Q: The target is an RNA polymerase sigma factor from Actinomycetota, or one domain of it: MIGATVDEKEEFRAIASAQLNRLYATARRLVGDEAEDVVQEALMKAYQNFGQLHDRGAAPAWLMRILVNSCRDRGRARSREPVEVDLDEVEEFSLYRKIAYEDPFPYSDSLHLDFLQRFGKEDVTEVLLLLPEIYRVPLVLVHMQGYATKEVAKLLGVPLGTVLARLHRGRKLFEKTMWDYAEANDLLKEGVR

The starting minibinder has 63 residues: MPSDDGFSIDLLFSFEFFIDLMKIEGKDLSLENVREFAAKGYLPEGVTPEEFYELLQWYLRRR

Computed backbone of the complex, before any changes:
Amino acid sequence: MIGATVDEKEEFRAIASAQLNRLYATARRLVGDEAEDVVQEALMKAYQNFGQLHDRGAAPAWLMRILVNSCRDRGRARSREPVEVDLDEVEEFSLYRKIAYEDPFPYSDSLHLDFLQRFGKEDVTEVLLLLPEIYRVPLVLVHMQGYATKEVAKLLGVPLGTVLARLHRGRKLFEKTMWDYAEANDLLKEGVR
Amino acid sequence: MPSDDGFSIDLLFSFEFFIDLMKIEGKDLSLENVREFAAKGYLPEGVTPEEFYELLQWYLRRR
Repeated sequence: MIGATVDEKEEFRAIASAQLNRLYATARRLVGDEAEDVVQEALMKAYQNFGQLHDRGAAPAWLMRILVNSCRDRGRARSREPVEVDLDEVEEFSLYRKIAYEDPFPYSDSLHLDFLQRFGKEDVTEVLLLLPEIYRVPLVLVHMQGYATKEVAKLLGVPLGTVLARLHRGRKLFEKTMWDYAEANDLLKEGVR
Repeated sequence: MPSDDGFSIDLLFSFEFFIDLMKIEGKDLSLENVREFAAKGYLPEGVTPEEFYELLQWYLRRR
């Protein structure tokens, strides 16, 4: 298959322009600082294959699939494995109870508000980037891009039950990782009595 | 202060999602737009649009 014709090029550009901000927002959460490069790469791949897309109404989901695959390819190319944690230990971790128990100076009536008070947009992205990709991707798509779990299953080519299990474990791992991140970056409430 | 029974990382995710979505759509972070976000089903279970808006103002003010 050779590349798109002039008319297909114009159609592709319109579709891509309409989705660009959403693709970029997703890429920011999946690959961080590489987001611009990955979006450009995904759009080039999408352009090369646009003539094969039979249903133009499916273009948004189709573009997102290409983007997610490009983000996953970048992870594999980096050869760095995510930090592994004991999944049994993660399953028993409760961020809410950890904050309530281990804040040495709890002056607030709501301990999670004090914890959240020190956590910003960039910190959430940093914690997401510490998670293994198999957990990060469904979390971002469902909770930060508004995809239904069935849509994510279709997009990733996995059974719905796999998506649900990954979301459950991913949430627990995010909580544990969020706590560890907060300790490492002095985000926990500390003070002198 | 918000109820500690209602707070979870879902609320944190929803704050970031709302902020991103409003930026994408060129909309402000008003209560009216929070209500629209809620109508789409994007708020965590048991959080009203008014509670979300109040918590969001606190979230934005501190960071």

Where do they meet?

A: The binder's first helix lies across the target's hydrophobic Val124, Met144 and Phe174, bordered by its positively charged Arg29, Lys121 and Arg171. The binder's third helix meets target Leu113 and Gln117. All structures here are computer models, and every binding outcome is predicted from them, not measured.

Q: Which direction does binding move with the first change, I9P?

A: Downward, by prediction. Ile9, in the binder's first helix, rests against target Arg171, Phe174 and Glu175. The variant cannot be placed reliably. Proline lacks a backbone amide hydrogen and may distort the helix.

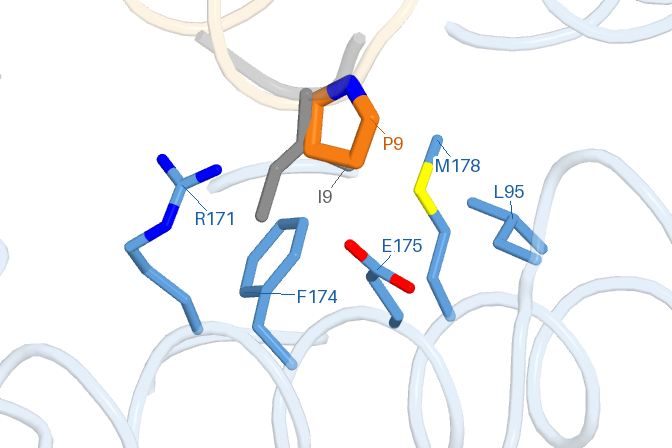
I9P is overlaid on the earlier pose, with the old side chain gray, the new one orange and target residues, including Arg171, Phe174 and Glu175, blue. Each close-up shows one of several predicted models, with close polar atoms joined by dashes; only those that persist from model to model count as bonds in the text.

Q: Does F13M bind more tightly or more loosely than the parent sequence, the best design so far?

A: More loosely, the prediction says. Phe13, a turn further along, contacts target His143, Met144 and Phe174. Methionine gives no dependable binding arrangement; its flexible chain may be a poor substitute for a flat ring.

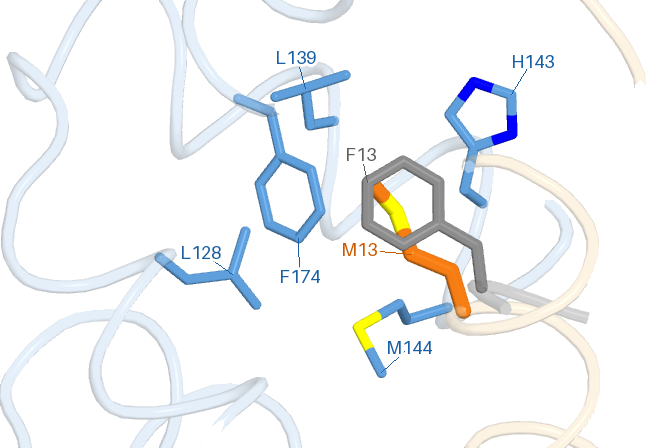
F13M is shown with target His143, Met144 and Phe174.

Q: Is I9L worse at binding than the parent sequence?

A: Yes, it is predicted to be worse, and its placement is uncertain. Leucine matches isoleucine in size but branches further from the backbone, so shape probably matters beside target Phe174.

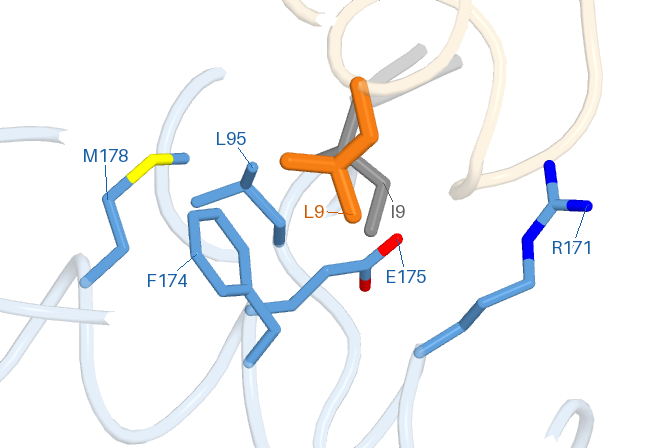
I9L is shown with target Arg171, Phe174 and Glu175.

Q: Which way does R35E move binding?

A: Upward in the model, so it is carried forward. Neither residue at this second-helix position touches the target consistently, and the contacts don't explain the gain.

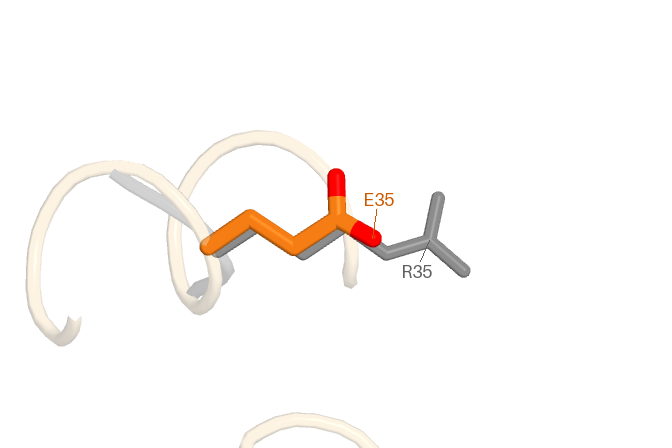
R35E is shown with no target residue close enough to draw.

Q: Does adding E16L make binding tighter or looser?

A: Much tighter, as computed, and it joins the parent sequence. Glu16, in the binder's first helix, forms a salt bridge with target Arg29 but also lies against Val124 and Met144. Leucine gives up the bridge, keeps those hydrophobic neighbors and contacts target Lys121. A nonpolar side chain probably suits this patch better than a partly buried charge. Elsewhere, binder Tyr59 gains a hydrogen bond to the backbone of target Phe119, while binder Leu12 loses contact with target Phe174 and Met178.

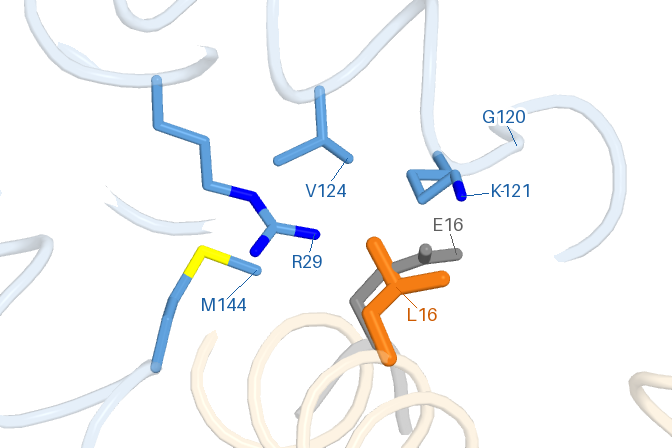
E16L appears among target Arg29, Lys121, Val124 and Met144.

Q: Is R62K worse than this parent sequence?

A: No, predicted binding is comparable, and arginine stays. In the binder's tail, Arg62 leans on target Gln117, which lysine only grazes. Loosening that contact while keeping the charge seems to cost little.

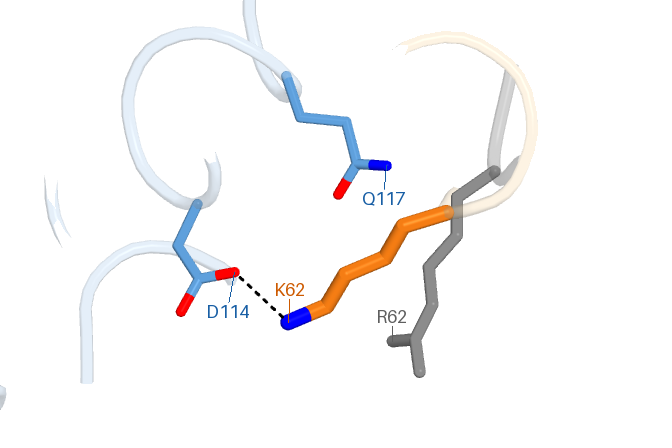
R62K is shown with target Asp114 and Gln117.

Q: Where does Y59S take binding?

A: Sharply downward, by prediction. Tyr59, in the binder's third helix, sits against target Leu116 and Gln117 and hydrogen-bonds to the Phe119 backbone. Serine has only a backbone hydrogen bond with Gln117. It is probably too short to replace either the ring's packing or the hydroxyl's reach.

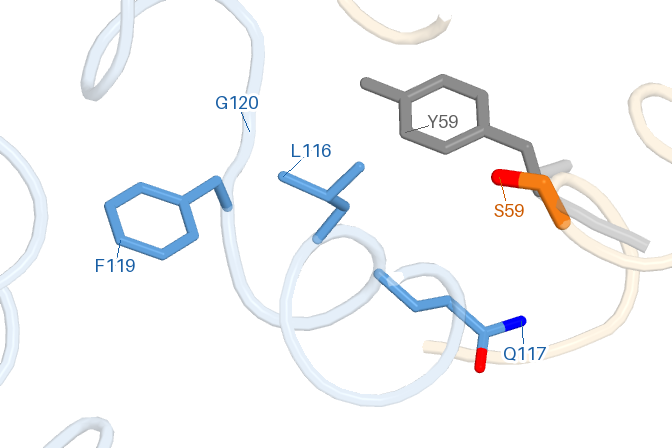
Y59S is shown with target Leu116, Gln117 and Phe119.

Q: Does D10E tighten or loosen binding in the next round?

A: Neither; it is expected to bind about as well, and aspartate stays. Both acids reach from the first helix to form a salt bridge with target Arg171. Glutamate also touches target His143, with no evident benefit.

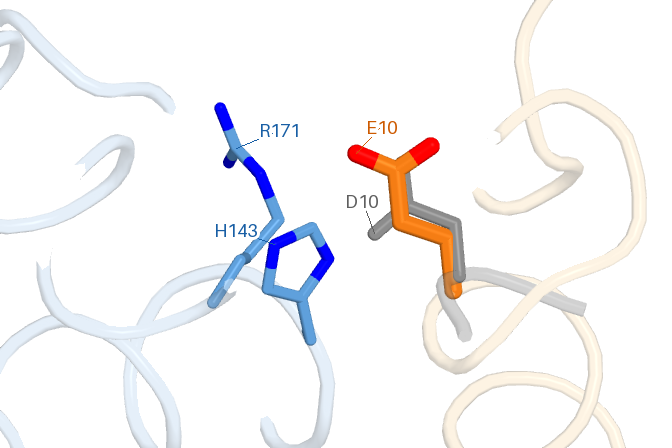
D10E appears beside target His143 and Arg171.

Q: Is L16I worse than the parent sequence?

A: No, they are comparable in the model, so leucine remains. Both contact target Lys121, Val124 and Met144, suggesting that nonpolar character matters more here than branching.

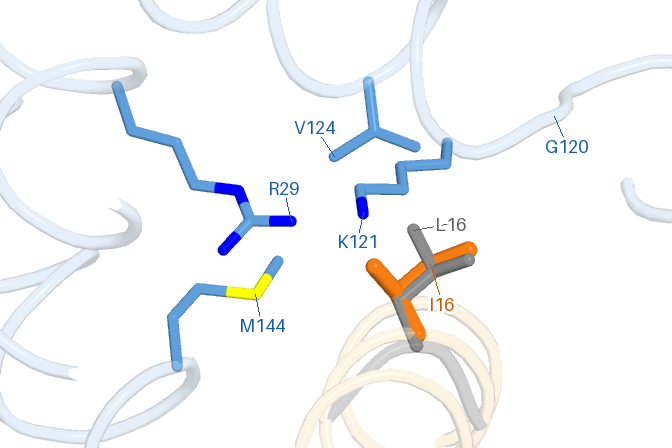
L16I is shown with target Lys121, Val124 and Met144.

Q: Which direction does binding move with L21F?

A: Far downward, as computed. Leu21, in the binder's first helix, only brushes target Arg22, and phenylalanine makes no lasting target contact. That hardly explains so large a loss. The bulkier ring might disturb the binder's own packing.

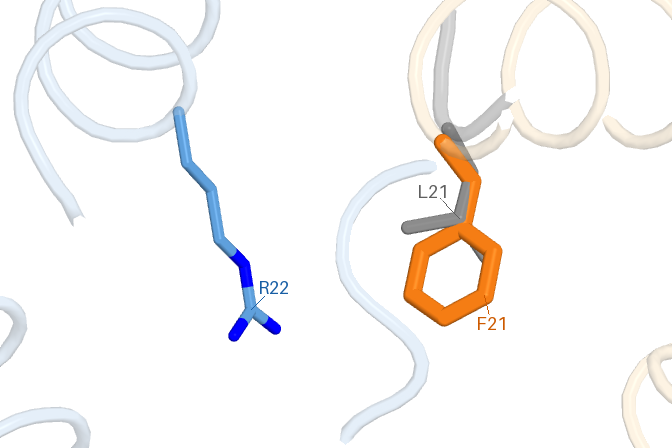
L21F is shown with target Arg22.

Q: Does R62Y bind more tightly or more loosely?

A: More loosely, the prediction says. Tyrosine lies against target Gln117 as arginine does, so the contacts offer no explanation. Since lysine is tolerated, positive charge or flexibility may help here.

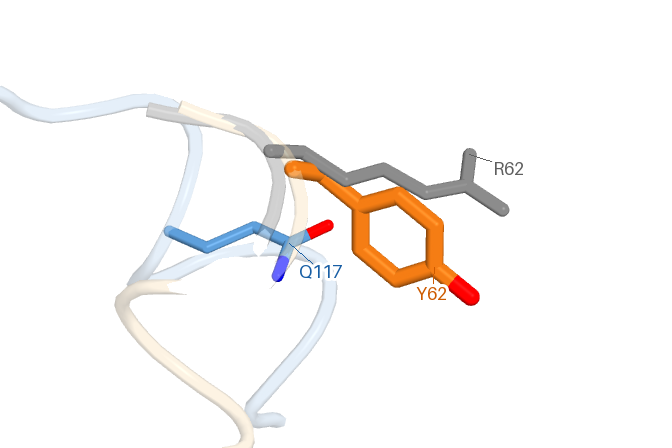
R62Y appears beside target Gln117.

Q: Is R63L worse at binding?

A: No, it is modelled as about equal, and the parent sequence stands. The binder's terminal Arg63 skims target Gln117 and Gly120, and leucine skims only Gln117. Neither seems to contribute much.

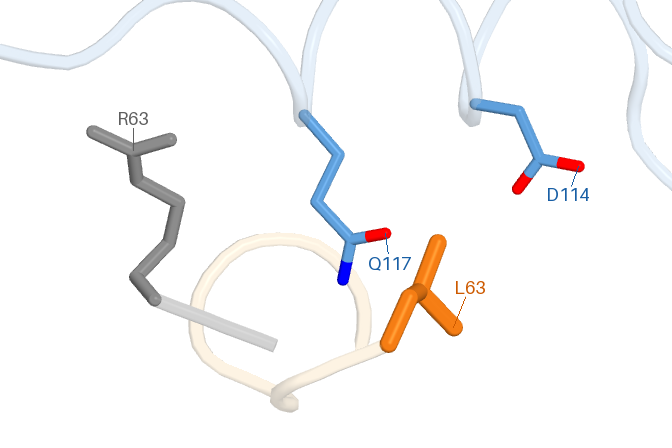
R63L is shown with target Asp114 and Gln117, the old binder overlaid on the new pose.

Q: Which way does binding go with I24Q?

A: Downward, by prediction. Ile24, in the binder's first helix, contacts target Asn21 and Arg22, while glutamine keeps only Asn21. Isoleucine may fit better against the hydrocarbon stretch of that arginine.

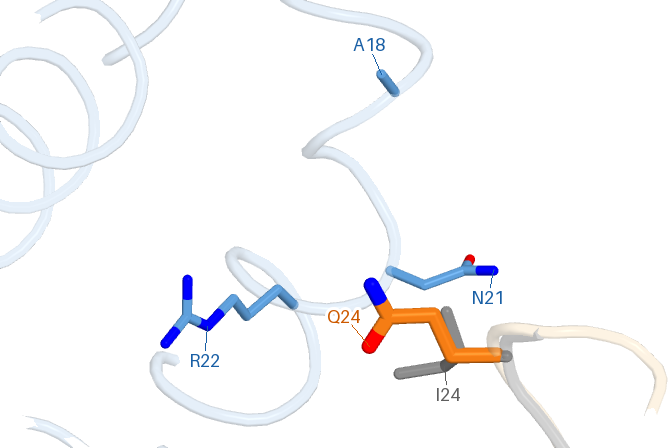
I24Q is shown with target Ala18, Asn21 and Arg22.

Q: Does F13S hold the target more tightly or more loosely?

A: Far more loosely in the model. Binder Phe13 now nestles among target Val124, His143, Met144 and Phe174, whereas the serine variant has no trustworthy placement. A small polar group would probably leave that largely hydrophobic space unfilled.

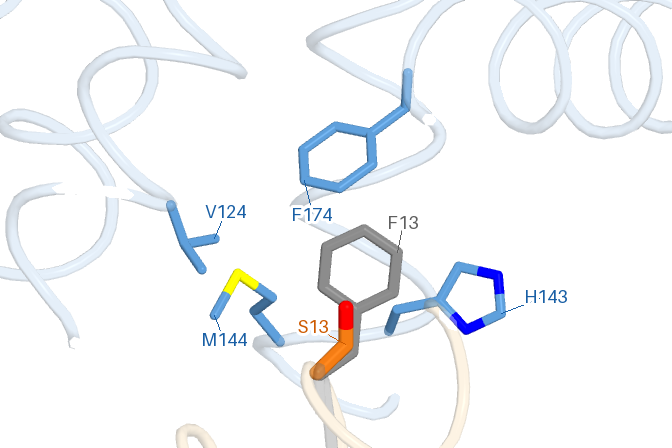
F13S is overlaid on the earlier pose with target Val124, His143, Met144 and Phe174.

Q: Is S8L worse than the parent sequence?

A: No, it is predicted to bind better, and it is kept. Ser8, early in the binder's first helix, scarcely reaches target Leu116. Leucine contacts target Leu95, Tyr96, Leu111, His112 and Leu116, apparently filling a mostly nonpolar pocket. Nearby, binder Met1 gains contact with target Leu111, binder Asp5 a salt bridge with target Lys172, and binder Gly6 a backbone hydrogen bond to target Arg171.

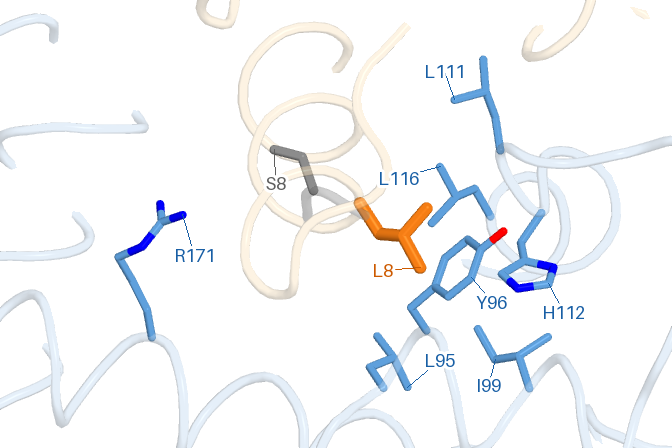
S8L appears among target Leu95, Tyr96, Leu111, His112 and Leu116.

Q: Which design ranks highest overall?

A: S8L+E16L+R35E, with a confidently modelled interface and far better predicted binding than the start: MPSDDGFLIDLLFSFLFFIDLMKIEGKDLSLENVEEFAAKGYLPEGVTPEEFYELLQWYLRRR

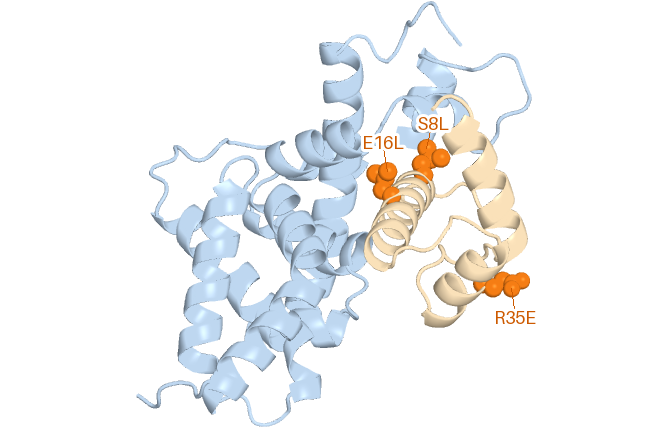
The final complex shows the target pale blue and the binder pale orange, with the S8L+E16L+R35E side chains as orange spheres.

Q: What does this target want from a binder?

A: The predictions favor a nonpolar face on the binder's first helix: Leu8 by target Leu95 and Leu116, Ile9 and Phe13 around target Phe174, leucine or isoleucine at 16 against target Val124 and Met144, and Ile24 by target Arg22. They also favor binder Tyr59 reaching the target's Phe119 backbone and, for unclear reasons, glutamate over arginine at 35. Either acid serves at binder position 10, opposite target Arg171, and arginine or lysine at 62.

In the binder, they argue against serine at 8, 13 or 59, glutamate at 16, glutamine at 24, proline at 9, and the aromatic rings tried at 21 and 62. Hydrophobicity alone seems insufficient, since even leucine at 9 or methionine at 13 weakens predicted binding.